# Designing an antibody against a Rubrivirga cold-shock domain

The target is a cold-shock domain (CSD)-containing protein from Rubrivirga, possibly just one domain of it. The binder is an antibody Fv.

Target sequence: MIKGTITQFDARRGTGFVRHHRGDHGIPFSLRHAADHDLAHGDAVEFTVRGGKAGVAAHGVRRVRATS

Starting design: VH: EVQLQQSGPELVKPGASVKMSCKASGYTFTDYWMHWVKQKPGQGLEWIGYIEPKNGNTKYNEKFKGKATLTSDKSSSTAYMELSSLTSEDSAVYYCARLGLDNYWGQGTLVTVSA VL: DIVMTQSPATLSVTPGDRVSLSCRASQSVEQGLHWYRQKSHESPRLLIKYISILDSGIPSRFSGSGSGSDFTLSINSVEPEDVGVYYCQNTDQLPFTFGSGTKLEIK

The site combines strand residues I2, R19, H20, I27, P28, T48 to G51 and V56 with loop residues M1 and R22 to G26. Binder residues carry H: or L: for the heavy or light chain, and target residues have no prefix. Numbering is sequential along each chain.

All structures and effects on binding described here come from computation, not experiment. Each variant is compared with the template, the best design so far.

## 1. H:G100A+L:F96L

H:G100 grazes D24 and H25, while L:F96 lies against R22. Predicted affinity falls, and the starting design remains the template. The alanine reaches H25, but the leucine loses R22 and H:Y32 leaves D24. Losing an aromatic face beside the arginine may outweigh the added methyl's contact.

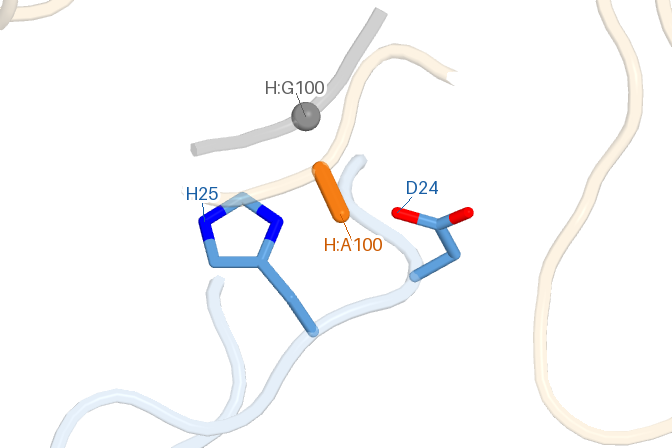
H:G100A near D24 and H25, with the old side chain gray, the new one orange and target residues blue. Here and below, any dashes link polar atoms that lie close in one sampled model; only those that persist from model to model count as bonds in the text.

## 2. L:D92N+L:Q93E+L:L94H

In CDR-L3, L:D92 brushes H21 and R22, L:Q93 has no lasting contact, and L:L94 rests on R22. The variant is favored by the calculation and becomes the template. L:E93 forms a salt bridge with R22 and a hydrogen bond to H21, L:H94 keeps the R22 contact, and L:N92 stays peripheral. Charge pairing is a plausible reason, though no mutation is tested alone.

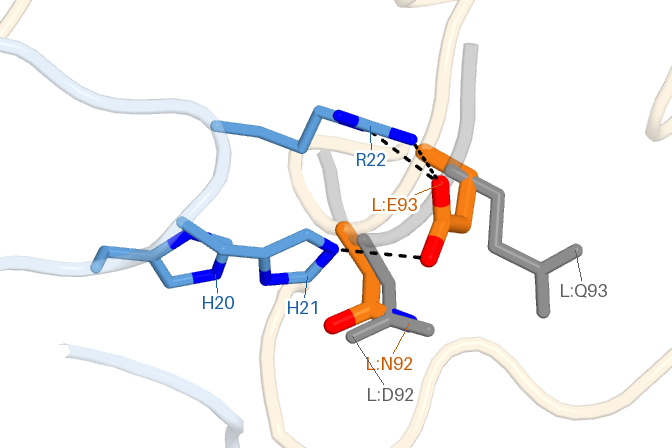
L:D92N+L:Q93E beside H20, H21 and R22.

## 3. L:N92S+L:E93K+L:F96L

L:N92 skims H20 to R22, L:E93 bonds to H21 and R22, and L:F96 touches R22. This variant comes out far behind in the prediction, with no reliable binding arrangement. Lysine puts positive charge where an acid met the arginine, so repulsion may compound the loss of the phenyl ring.

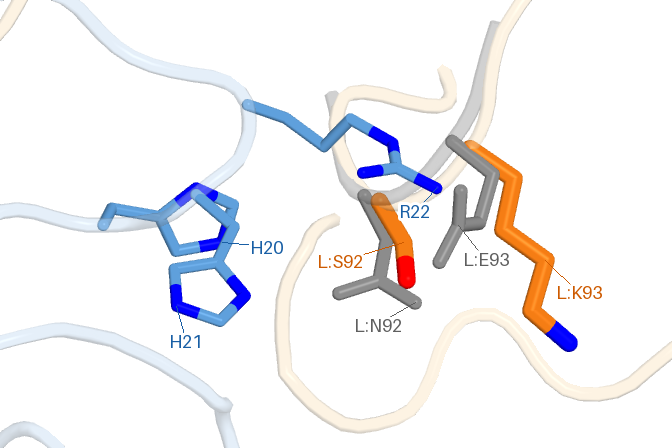
L:N92S+L:E93K with H20, H21 and R22.

## 4. H:N103S+L:I53F

H:N103 makes no consistent contact, and L:I53 sits against R50, G51 and V56. The pair is predicted to be harmful. The serine remains uninvolved, while the phenylalanine keeps the old neighbors and adds V49. These contacts do not explain the decline.

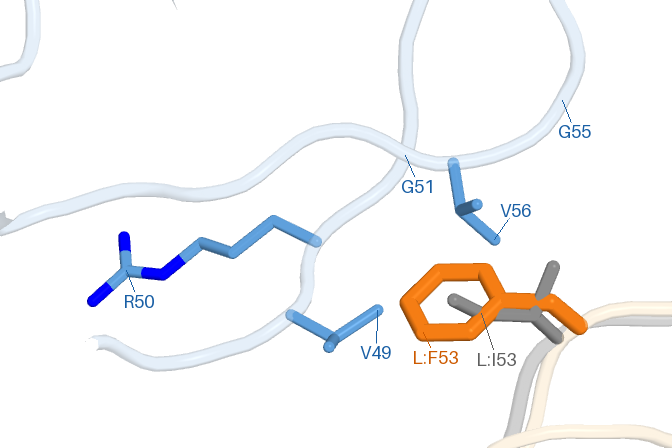
L:I53F among V49, R50, G51 and V56.

## 5. L:Q31I+L:N92Y+L:E93Y

L:Q31 contacts I2, T48 and V49 and hydrogen-bonds to the V49 backbone. L:N92 and L:E93 face the stretch around H21 and R22. Predicted affinity falls sharply, and the complex cannot be modelled with confidence. Isoleucine's side chain cannot hydrogen-bond and tyrosine cannot replace the acid's charge, so separate polar anchors probably go together.

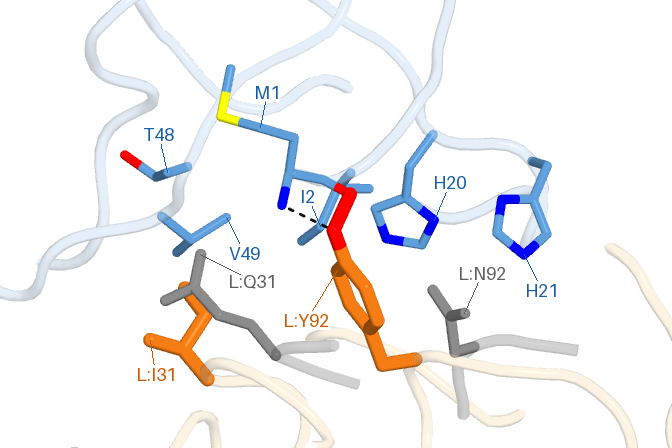
L:Q31I+L:N92Y with I2, H20, H21, T48 and V49.

## 6. H:W33D+L:I53Y

H:W33 covers R22, G23 and D24, with a backbone hydrogen bond to D24. L:I53 meets R50, G51 and V56. The calculation strongly disfavors this pair.

The tyrosine keeps those neighbors, and both H:D33 and H:E52 form salt bridges with R19. However, position H:33 loses R22 and D24, and H:L101, L:Q31 and L:E93 lose H25, T48 and H21, respectively. The new charge pairs apparently cannot make up for the disturbed fit.

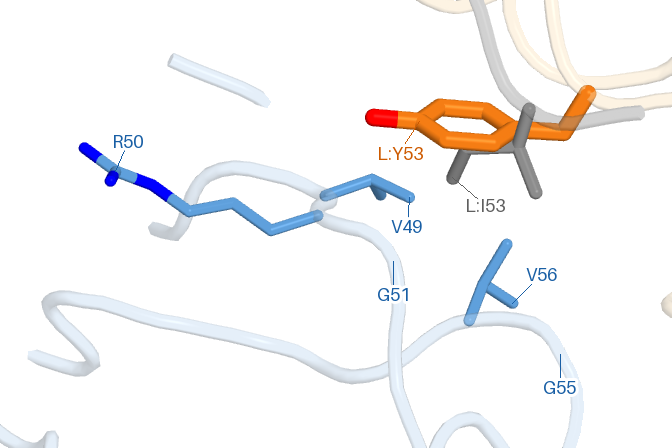
L:I53Y beside V49, R50, G51 and V56.

## 7. H:D31L+H:W33L

H:D31 only grazes D24, whereas H:W33 spans R22 to D24. Predicted affinity drops steeply. H:L31 finds no partner, H:L33 keeps only G23, and the light chain loses its T48 contact and H21 hydrogen bond. Hydrophobicity alone seems a poor substitute for a broad ring over this loop.

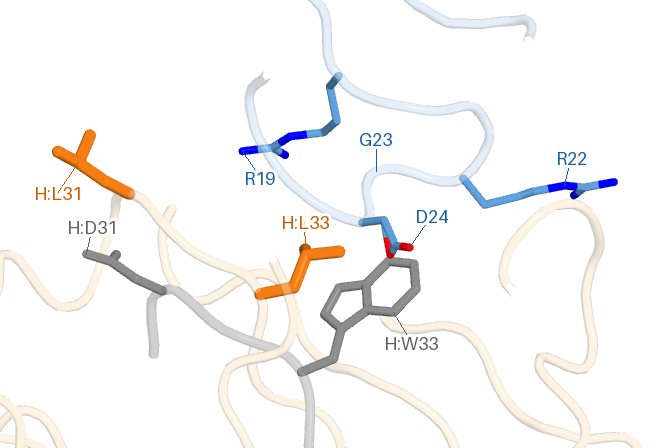
H:D31L+H:W33L near R19, R22, G23 and D24.

## 8. H:W33R+L:I53Q+L:N92S

The old residues touch R22 to D24 (H:W33), R50, G51 and V56 (L:I53), and the fringe of H20 to R22 (L:N92). The combination is predicted to be very harmful and yields no trustworthy placement. Arginine might pair with D24, but would also sit near R19 and R22. Glutamine meanwhile gives up a nonpolar match for V56.

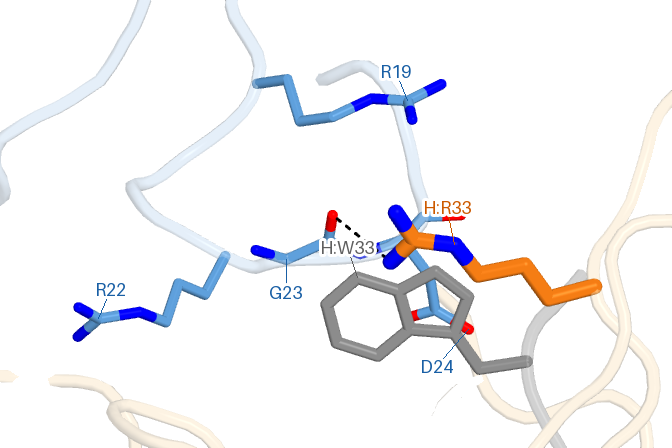
H:W33R with R19, R22, G23 and D24.

## 9. L:E93W+L:H94W

L:E93 bonds to H21 and R22, and L:H94 leans on R22. The double tryptophan comes out well behind in the prediction. L:W93 touches H21, but L:W94 makes no stable contact. Neither now holds R22, suggesting that bulk cannot replace these specific interactions.

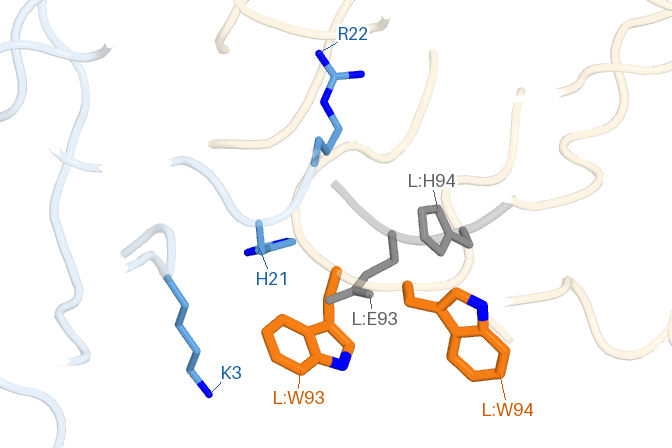
L:E93W+L:H94W near K3, H21 and R22.

## 10. L:G32N+L:F96Y

L:G32 has no regular partner, and L:F96 lies against R22. Predicted affinity rises, making this variant the template. L:Y96 hydrogen-bonds to the R22 backbone, presumably through its added hydroxyl, while L:N32 lightly touches I2 and H20.

Elsewhere, H:H35 gains a hydrogen bond to D24 and L:K49 reaches V56. H:W33 gives up R22 and its backbone bond to D24, and L:E93 releases H21. The gain may reflect this whole rearrangement, so neither mutation can take sole credit.

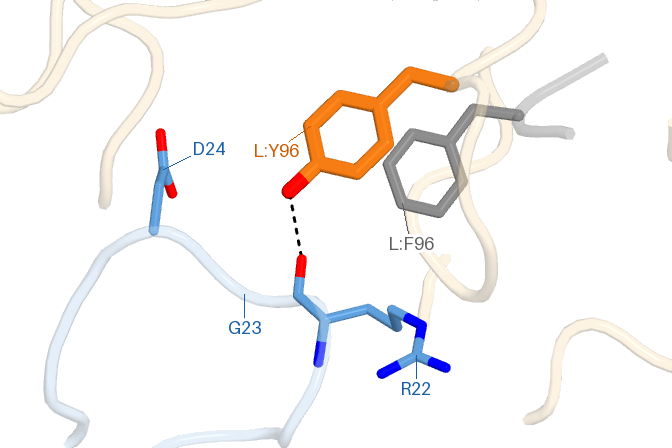
L:F96Y beside R22, G23 and D24.

## 11. H:W33F+H:H35L+H:L99I

H:W33 now covers G23 and D24, H:H35 hydrogen-bonds to D24, and H:L99 brushes it. The set is predicted to be harmless but no better, so the template stays. All the new residues contact D24, as does H:Y50. H:F33 also reaches R19, and H:L101 trades H25 for P28. Added packing may offset the lost hydrogen bond, with phenylalanine preserving an aromatic surface.

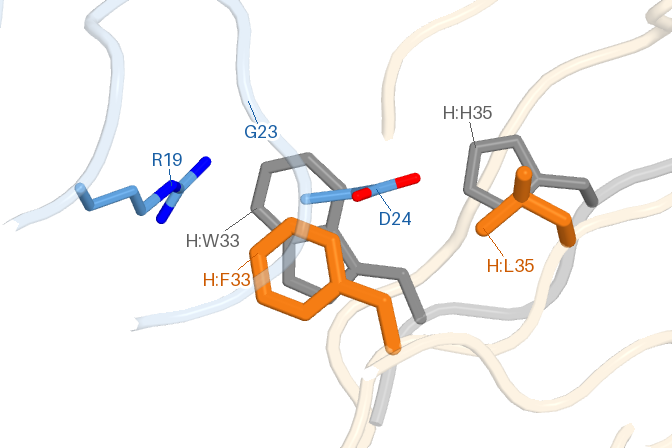
H:W33F+H:H35L with R19, G23 and D24.

## 12. L:E30D+L:N92A

L:E30 hydrogen-bonds to the M1 backbone, and L:N92 skims H20 and R22. Predicted affinity is essentially unchanged, and the template is kept. The shorter aspartate merely grazes M1 and I2, while alanine retains the faint contacts at L:92. Neither the M1 bond nor the asparagine's amide appears essential.

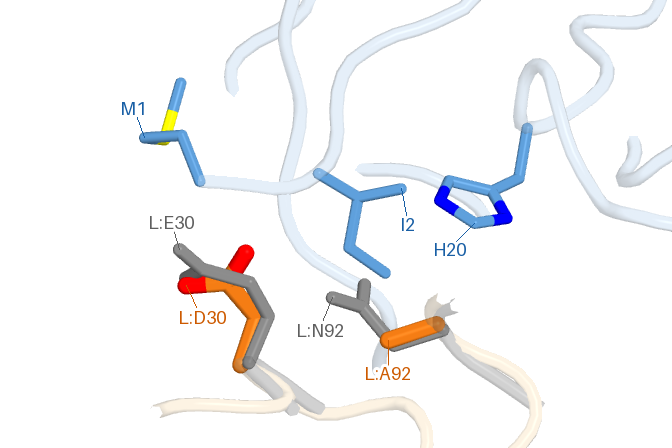
L:E30D+L:N92A near M1, I2 and H20.

## 13. L:E30Y+L:H94D

L:E30 bonds to the M1 backbone, while L:H94 rests on R22 and hydrogen-bonds to its backbone. The pair is heavily disfavored by the calculation, which finds no dependable complex. Since the M1 bond seems dispensable, tyrosine's bulk or the missing histidine ring are likelier causes. Adding an acid near R22 is evidently not enough.

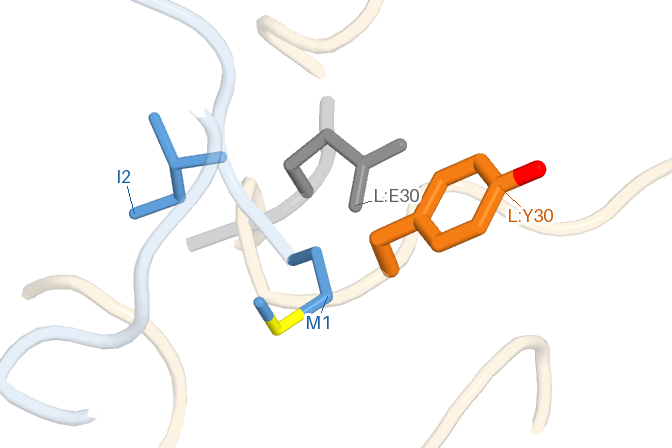
L:E30Y beside M1 and I2.

## 14. L:E30Y+L:N32D+L:Y50R

L:E30 meets M1, and L:N32 grazes I2 and H20. L:Y50 lies against I2 and V49 and hydrogen-bonds to H25. Predicted affinity falls a long way, and the binder's placement is uncertain. Putting charges beside the nonpolar I2 and V49 may be costly, although L:E30Y could also contribute.

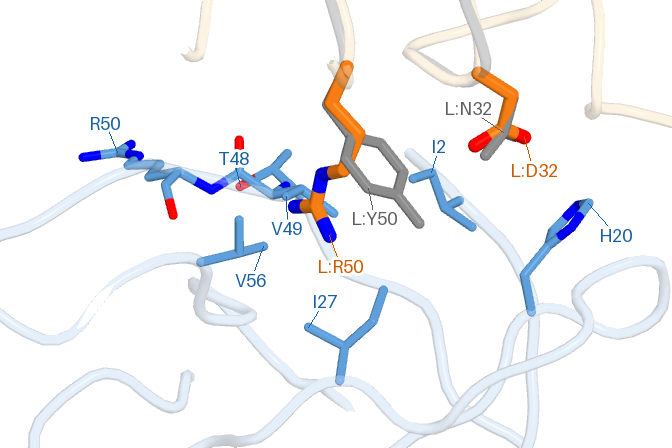
L:N32D+L:Y50R, laid onto the earlier design's pose, with I2, H20, I27, V49 and V56.

## 15. H:L99W+L:N32H+L:Y50F

H:L99 brushes D24, L:N32 skims I2 and H20, and L:Y50 contacts I2, V49 and H25. The variant finishes far behind in the prediction, without a credible binding geometry. Phenylalanine lacks the hydroxyl that could bond to H25, and the larger rings at H:99 and L:32 may crowd the interface.

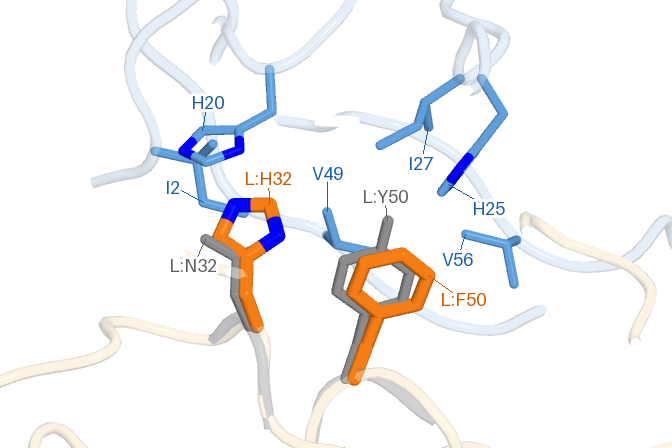
L:N32H+L:Y50F, laid onto the earlier design's pose, with I2, H20, H25 and V49.

## 16. H:L99H+L:T91L+L:E93Q

H:L99 lightly touches D24, L:T91 grazes H20 and R22, and L:E93 forms the R22 salt bridge. These mutations are predicted to be strongly harmful, and no convincing complex emerges. Glutamine keeps glutamate's shape but removes its charge, a likely cost, though the other substitutions may also fit poorly.

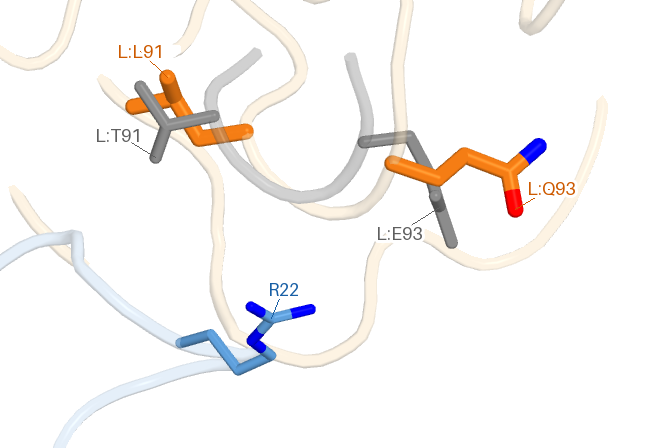
L:T91L+L:E93Q beside R22.

## The resulting design

The best design is variant 10, carrying L:G32N+L:D92N+L:Q93E+L:L94H+L:F96Y. Its predicted affinity is far above that of the start, and its interface is modelled with confidence.

Final design: VH: EVQLQQSGPELVKPGASVKMSCKASGYTFTDYWMHWVKQKPGQGLEWIGYIEPKNGNTKYNEKFKGKATLTSDKSSSTAYMELSSLTSEDSAVYYCARLGLDNYWGQGTLVTVSA VL: DIVMTQSPATLSVTPGDRVSLSCRASQSVEQNLHWYRQKSHESPRLLIKYISILDSGIPSRFSGSGSGSDFTLSINSVEPEDVGVYYCQNTNEHPYTFGSGTKLEIK

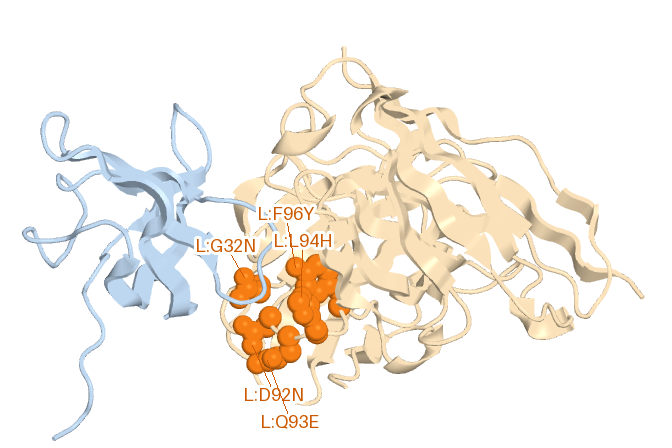
The final complex, with the target pale blue, the binder pale orange and side chains that differ from the start as orange spheres.

## What this target wants

Because mutations come in groups, these preferences are inferences. Around R22, the predictions favor an acid at L:93 for the salt bridge, with histidine at L:94 and tyrosine at L:96 bonding to the backbone. Over G23 and D24, they favor an aromatic ring at H:33, supported by either hydrogen bonding from H:H35 or nonpolar packing from H:35 and H:99.

Along the strands, they favor keeping L:Q31 for the V49 backbone, L:Y50 for I2, V49 and H25, and the aliphatic L:I53 against V56. H:L101 and L:K49 also meet V56. There is some latitude for aspartate at L:30 and alanine at L:92.

The predictions argue against removing the charge at L:93, placing charged or aliphatic residues at H:33, shrinking L:96 to leucine, or introducing rings at L:30, L:53 or H:99. Extra contacts count for little in these models when the existing anchors are lost.